# Fitting a minibinder to a tetratricopeptide repeat protein

How does a binder cover greasy side chains without stranding the charges and hydroxyls between them? That is the problem posed by this helical site on a tetratricopeptide repeat protein from Flavobacterium sp., where leucines and aromatic rings mingle with acids and lysines.

The target sequence, possibly a single domain: MKYFILTILFFTTAINAQKKTNPKVALDSTNYYIELANFHKKNNNFRSSQEYIQKAIEFAEIKKDIQAQADAYSFLGSVYFELKKIEDAIQTFDKSIKLYSTQKPSSNQAYALYNLGVCYVEMKDCSKAEFYFKGAENIYEIIEIPEAKEMVNLQKGIVYRAKGEN

The starting 65-residue minibinder: MAERARRAVERVRRKQSEAGPERAAELQPFLNELLKAAERVKSGDGDPRLSVEELELLIEIAKRA

Here is the predicted structure of the unmutated complex.
């Protein structure tokens, strides 16, 4: 029950943060591979999702698009989490966060930090989880989206209450 | 659905023929995915609901070509 609830919240949050289906965005190899990866992830086809997101990473690296690389690695981290490969998820989110750190603060950066926090909740490391949740809060404050900061705080409270109920 | 898929393929092929070499090469992987999705629906391979939904997604993406 607890991990199922966390998985749903984590997955839903990642989809909202990585809104890729904007009709005004010109067709781009990285973006449509992310959209295909997301479609398969939503349908529990995690291996297909992994395959498509790895193609997105390849194209983002060819184009030297750091933001797209970070977004794709964050997505791959969420796929590893769904596959219960929590250590692989942590390493992948870590790579994403390092890439984001060279870019302007963004909602996607904050969601990557939040997701890494959830990984550490899964590892039962509350100190690291709090550290990364606080990181996400700080990013939302910097980009002046206070409603998003409140949403992270609510989800953080839900995660801690679910863990406390054990 | 077959007619919508055919129109999407024709749109991407037209954009590809009008583009320079770099853009045409960028469109080719998408065209390949669209053709594969259309063939999965036509042949009935796999989950029909999922195959149709994936093709619908690719048709919508093709409008941005």
């Amino acid at each position: 029950m607890k991990y199922f609830i966390l998985t749903i919240l984590f997955f839903t949050t990642a989809i909202n943060a990585q809104k890729k289906t904007n009709p005004k965005v010109a067709l781009d190899s990285t973006n449509y591979y992310i959209e295909l990866a997301n479609f398969h992830k939503k349908n529990n086809n995690f291996r297909s999702s992994q395959e498509y997101i790895q193609k997105a990473i390849e194209f983002a690296e060819i184009k030297k698009d750091i933001q797209a690389q970070a977004d794709a690695y964050s997505f791959l981290g969420s796929v590893y989490f769904e596959l219960k490969k929590i250590e692989d998820a942590i390493q992948t989110f870590d790579k994403s966060i390092k890439l984001y750190s060279t870019q302007k603060p963004s909602s996607n950066q904050a969601y990557a930090l939040y997701n890494l926090g959830v990984c550490y909740v899964e590892m039962k490391d509350c100190s690291k989880a709090e550290f990364y949740f606080k990181g996400a809060e700080n990013i939302y404050e910097i980009i002046e989206i206070p409603e998003a900061k409140e949403m992270v705080n609510l989800q953080k409270g839900i995660v801690y209450r679910a863990k406390g109920e054990n | 659905m077959a007619e919508r898929a055919r129109r999407a393929v024709e749109r991407v092929r037209r954009k590809q023929s009008e583009a320079g070499p770099e853009r045409a090469a960028e469109l080719q992987p998408f065209l390949n995915e669209l053709l594969k999705a259309a063939e999965r629906v036509k042949s009935g391979d796999g989950d029909p609901r999922l195959s149709v939904e994936e093709l619908e997604l690719l048709i919508e993406i093709a409008k941005r070509a």

All structures and outcomes here come from computation, not experiment. The binder meets the target with its second and third helices. Every edit is to the binder, and each mutant is built from and compared with the current lead, the best design so far.

## L50→N

L50, in helix 3, rests against the target's F39 and N43. Is asparagine an upgrade?

No, it is a large predicted downgrade, with no reliable binding pose. Asparagine is near leucine in size but polar, so it probably makes a poor cover for a phenyl ring.

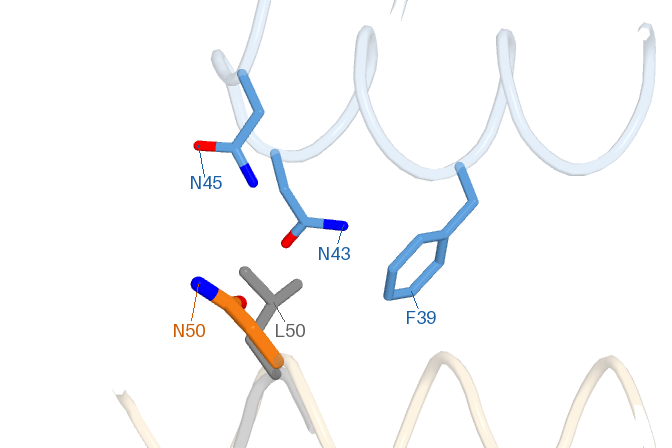
L50→N laid onto the earlier pose near target F39, N43 and N45, with the old side chain gray, the new one orange and target residues blue. Here and below, any dashes link polar atoms that lie close in one sampled model; the description keeps to bonds found in a majority of the models.

## L35→E

The binder's L35, in helix 2, has no lasting contact with the target. Does glutamate here reduce affinity?

No, it raises predicted affinity, and this mutant becomes the current lead. The glutamate makes no steady contact either. Elsewhere, binder E26 gains a salt bridge to target K63, while binder K36 comes near the like-charged target K55. Any benefit seems indirect.

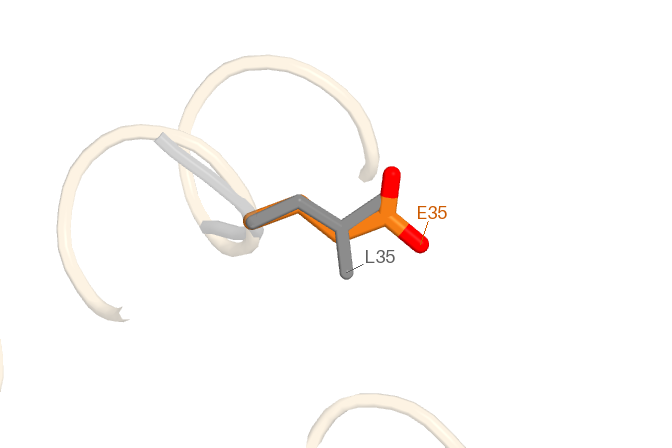
L35→E, with no target residue close enough to draw.

## V52→R

V52, in helix 3, also lies clear of the target. Does arginine impair binding?

No, modelled binding stays about the same, and the edit is not kept. The arginine finds no steady partner, which probably explains the indifference.

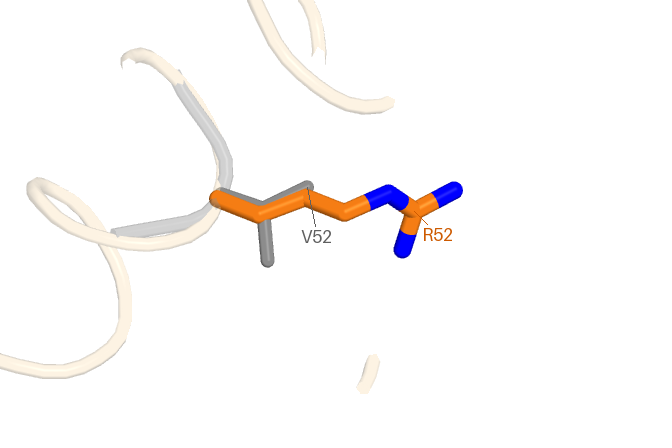
V52→R, with no target residue within drawing range.

## I61→V

I61, in helix 3, nestles against the target's L27, Y32 and E35. Does valine tend to improve or spoil binding?

It is predicted to spoil it badly, leaving the binder's placement uncertain. Valine is just one carbon smaller, suggesting that isoleucine's full reach is needed to fill this space.

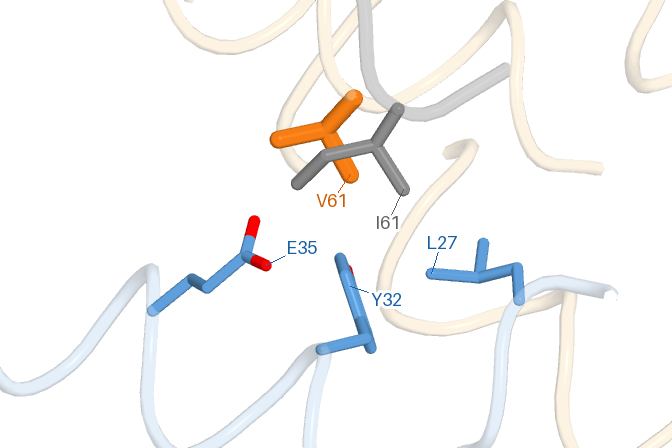
I61→V beside target L27, Y32 and E35.

## R64→A

Near the end of helix 3, R64 forms a salt bridge with target E35. It also packs against target L27, and their backbones share a hydrogen bond. Is alanine a gain, a loss or neutral?

A large predicted loss, with no dependable pose. Alanine can still make backbone bonds, so the missing charge and long side chain are the likely causes.

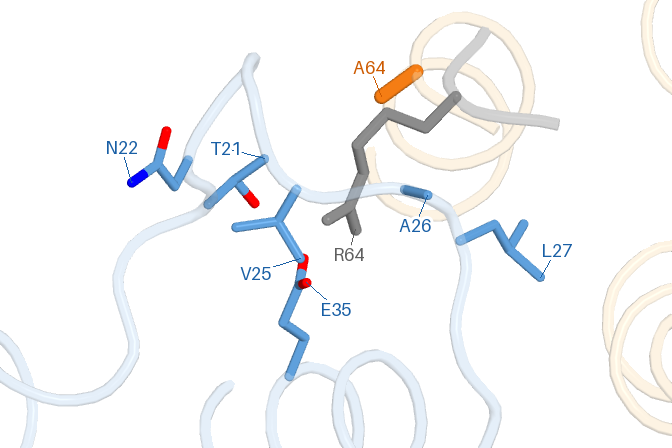
R64→A laid onto the earlier pose near target V25, A26, L27 and E35.

## F30→W

F30, in helix 2, lies against target L27 and Y32, with a backbone hydrogen bond to the latter. Is tryptophan an upgrade?

No, it is a steep downgrade in the model, which cannot settle on a pose. The larger double ring may crowd a space that suits phenylalanine.

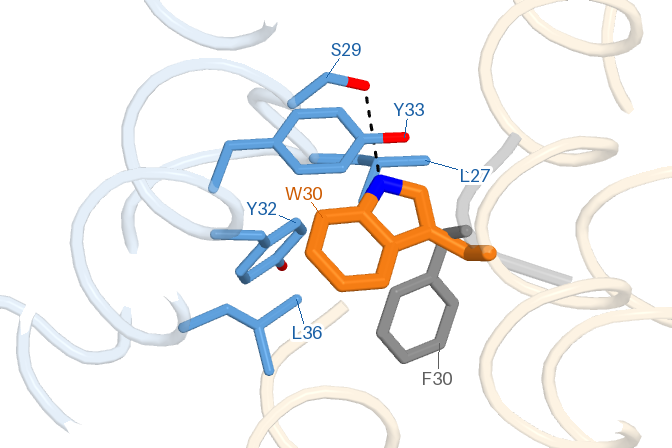
F30→W among target L27, S29, Y32, Y33 and L36.

## P29→F, E35→L and S51→D

In helix 2, P29 grazes target Y32 and Y33. The binder's E35 and, in helix 3, S51 make no steady contact. Do these three edits reduce affinity?

No, predicted affinity rises, and all three enter the current lead, restoring the original leucine at 35. F29 packs against target F59, while L35 and D51 remain out of contact. Binder E26 gains hydrogen bonds to target S29, and binder E33 gains one to target Y33 while losing its packing on Y52. Removing proline may help the helix, but no edit can be credited alone.

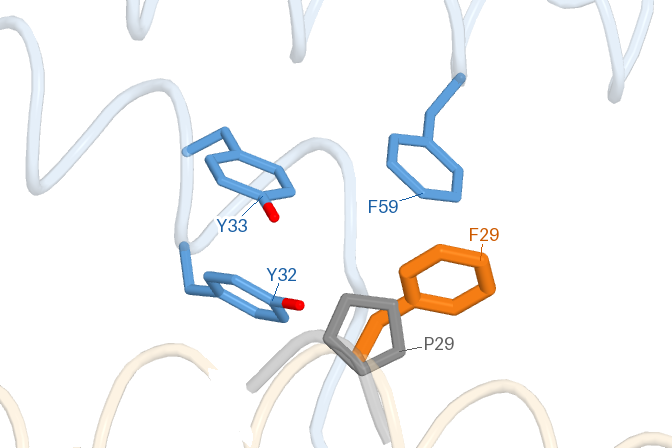
P29→F near target Y32, Y33 and F59.

## L50→G

In the current lead, L50 leans on target N43. Does glycine impair binding?

Yes, predicted binding is severely impaired, and no convincing pose emerges. Glycine offers no side chain to pack and may also loosen helix 3.

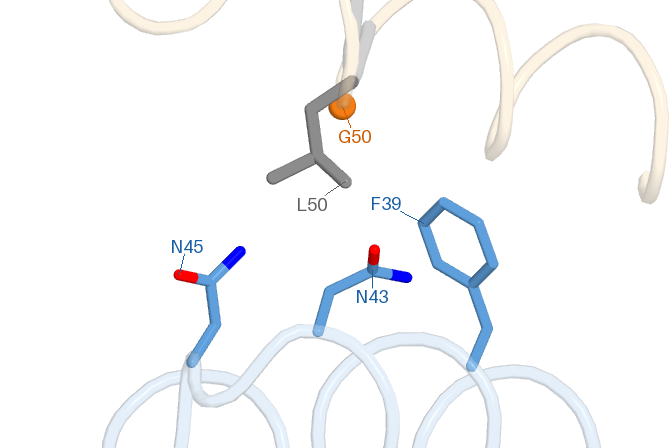
L50→G laid onto the earlier pose near target F39, N43 and N45.

## R23→A, E33→L and E53→M

In helix 2, R23 hydrogen-bonds to the backbone of target L27. E33 packs against and hydrogen-bonds to target Y33, and forms a salt bridge with target K55. In helix 3, E53 touches target F39. Do three nonpolar replacements improve or spoil binding?

They are predicted to spoil it greatly, with no trustworthy pose. Alanine and leucine cannot make those polar side-chain bonds, a plausible cause, though the blame cannot be divided.

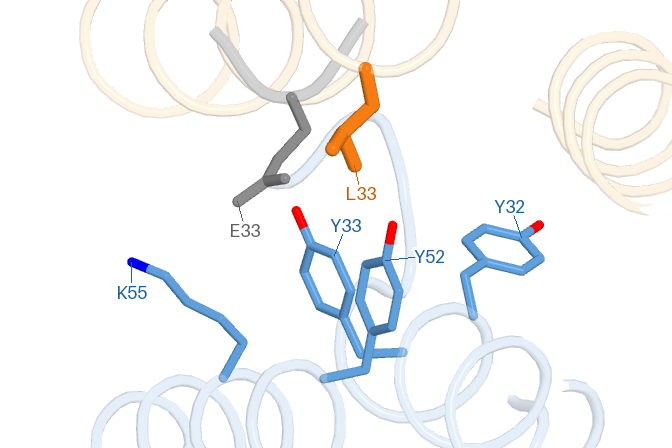
E33→L near target Y32, Y33, Y52 and K55.

## R23→I, F30→L and L57→I

R23 bonds to the backbone of target L27, F30 sits against target L27 and Y32, and L57, in helix 3, meets target F39. Is this trio a gain, a loss or neutral?

A predicted loss, and the pose shifts. I57 packs against target E35, L36 and F39, but I23 only brushes target A26 and L30 has no steady contact. Binder E26 and E33 lose hydrogen bonds to target S29 and Y33. New packing, including binder E22 on target I62, apparently fails to compensate.

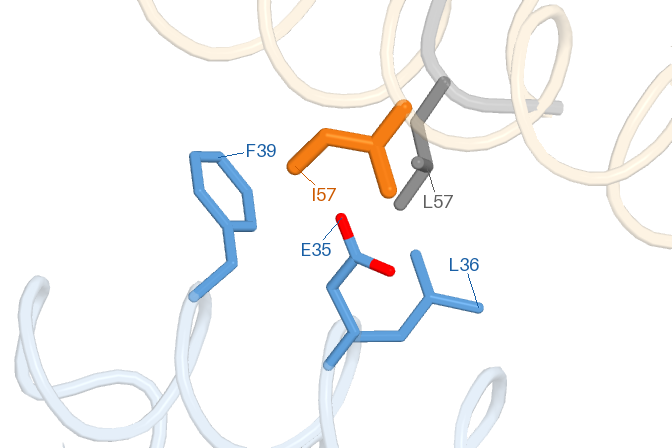
L57→I beside target E35, L36 and F39.

## R23→D, R40→N and L57→Q

R23 holds the backbone of target L27, helix 2's R40 skims target Y52, and L57 covers target F39. Is this set an upgrade?

No, it is a large predicted downgrade without a credible pose. Aspartate cannot donate arginine's hydrogen bond, and glutamine puts an amide against a greasy ring. Either could contribute.

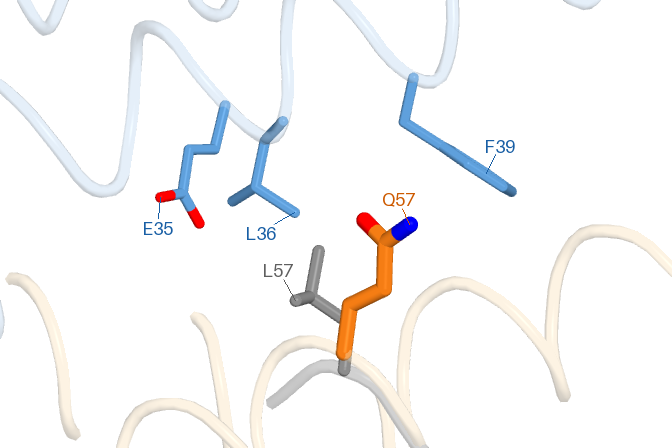
L57→Q beside target E35, L36 and F39.

## E53→L, E54→W and L58→M

Along helix 3, E53 touches target F39 and L58 touches target L36. E54 packs against both and hydrogen-bonds to target H40 and Y52. Do these edits reduce affinity?

Yes, predicted affinity falls sharply, and the pose becomes uncertain. Bulky tryptophan may disrupt E54's polar network, although the other edits could share responsibility.

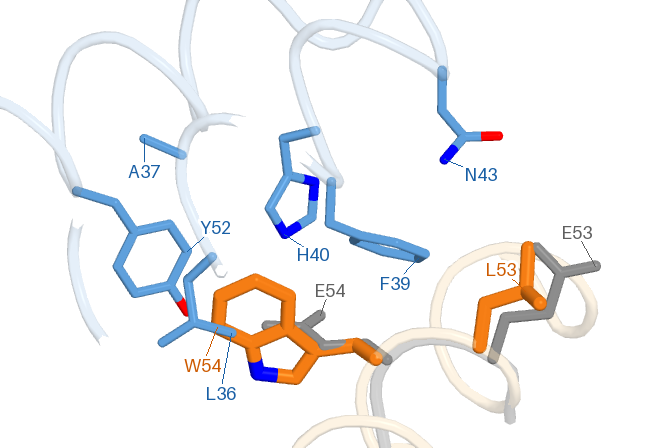
E54→W and E53→L laid onto the earlier pose near target L36, F39, H40, N43 and Y52.

## L50→E

L50 rests on target N43. Does glutamate impair binding?

Yes, modelled binding is impaired. E50 still packs against N43 and adds a hydrogen bond to target N45. That bond may not repay the cost of placing a charge beside target F39.

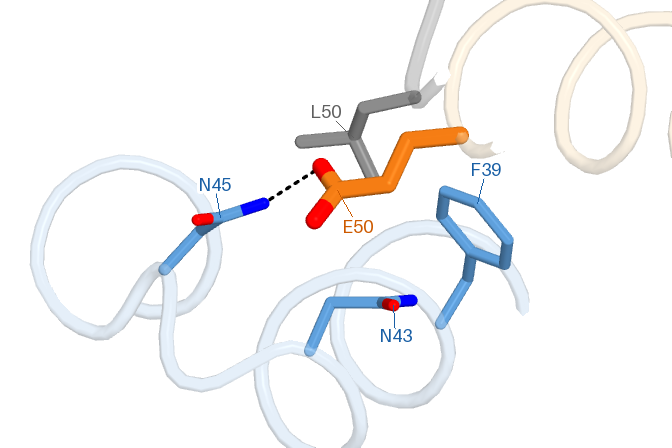
L50→E near target F39, N43 and N45.

## E33→R, L50→M and E53→S

E33 engages target Y33 and K55, L50 meets target N43, and E53 meets target F39. Does this combination improve or spoil binding?

It is predicted to spoil it badly, and no pose is well supported. Arginine would face a like charge in K55, and serine offers F39 little surface, but their effects cannot be separated from methionine's.

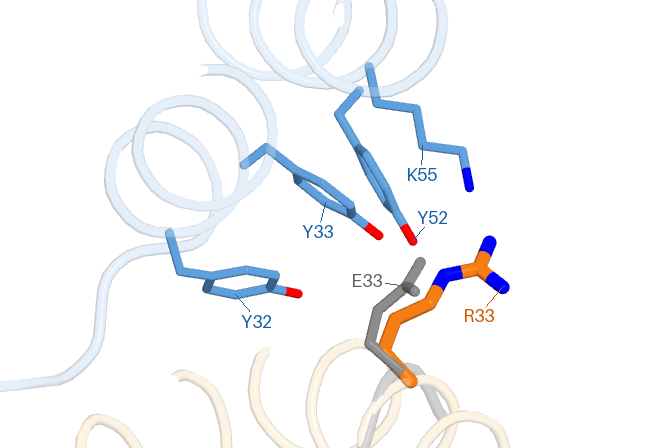
E33→R laid onto the earlier pose near target Y32, Y33, Y52 and K55.

## E33→Q

E33 packs against target Y33, hydrogen-bonds to it and pairs with target K55. Is glutamine a gain, a loss or neutral?

A large predicted loss, with the binder's position unresolved. Glutamine keeps the shape and can still hydrogen-bond, which points to the negative charge as the important feature.

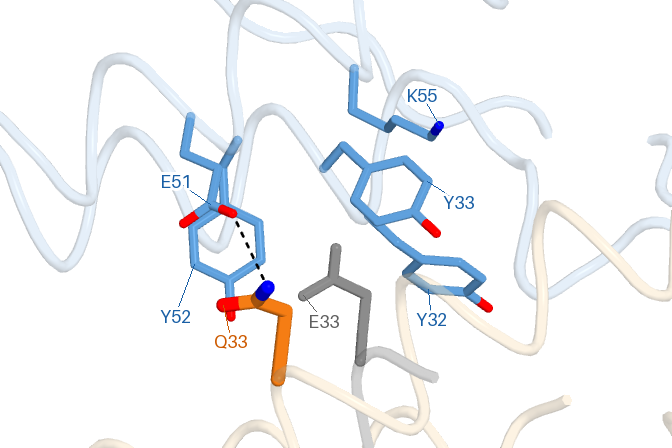
E33→Q among target Y32, Y33, E51, Y52 and K55.

## F29→N

The binder's F29 packs against target F59. Is asparagine an upgrade?

Yes, a predicted upgrade, and this mutant becomes the current lead. N29 hydrogen-bonds to target Y32 and Y33. Pairing an amide with two tyrosines seems worth more than the ring contact it replaces.

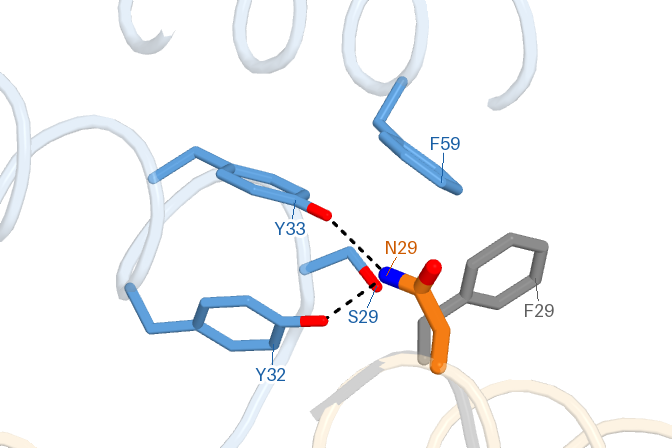
F29→N near target S29, Y32, Y33 and F59.

## E33→K

In the current lead, E33 keeps its hold on target Y33 and K55. Does lysine reduce affinity?

Yes, computed affinity drops steeply, and no reliable pose remains. Attraction to K55 would turn into repulsion, again suggesting that this position needs an acid.

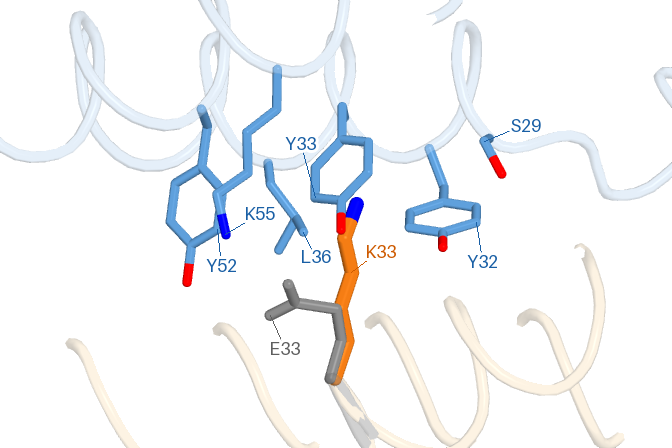
E33→K laid onto the earlier pose near target Y32, Y33, Y52 and K55.

## L50→G alongside N29

With N29 in the binder, L50 touches both F39 and N43 on the target. Does glycine impair binding in this setting?

Yes, predicted binding is impaired, though less severely than before. A pose survives, with G50 only grazing F39. The N29 bonds may help hold it, but leucine's packing still appears to be missed.

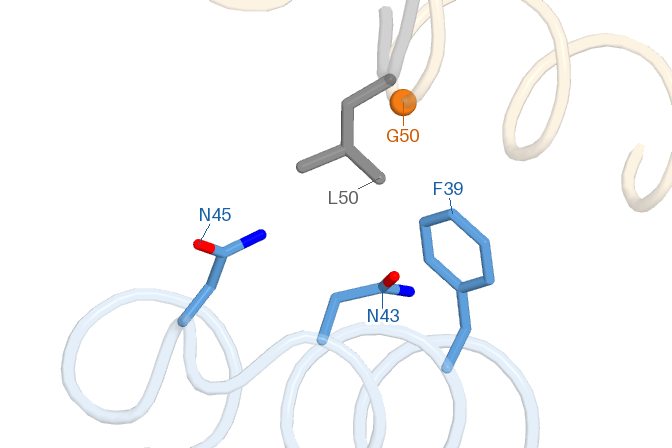
L50→G near target F39, N43 and N45.

## What this target wants from a binder

The best design overall is the F29→N mutant: MAERARRAVERVRRKQSEAGPERAAELQNFLNELLKAAERVKSGDGDPRLDVEELELLIEIAKRA

It differs from the start by P29→N and S51→D. Its modelled interface is confident, and it is predicted to bind far better than the starting design.

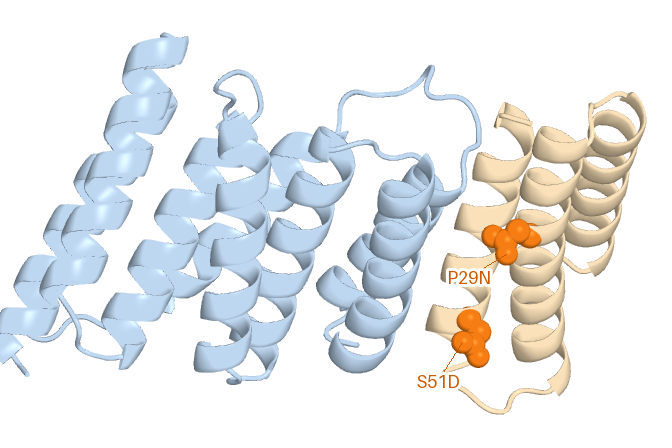
The final complex, with the target pale blue, the binder pale orange and side chains that differ from the start as orange spheres.

The predictions favor closely fitted nonpolar side chains: phenylalanine at binder position 30 and isoleucine at 61 against target L27 and Y32, and leucine at 50 against target F39 and N43. Binder L57 and L58 extend this packing over target L36, though neither is tested alone.

Around that core, they favor matched polar partners: glutamate at binder position 33 for target Y33 and K55, arginine at 64 for target E35, and asparagine at 29 for the two tyrosines. Binder R23 and E54 also supply hydrogen bonds, but are edited only in groups, so their importance is less certain.

The predictions argue against enlarging binder F30, shortening I61, truncating R64, neutralizing or reversing E33, and replacing L50 with glycine or a polar residue. On this site, even one missing carbon or charge can cost the modelled pose.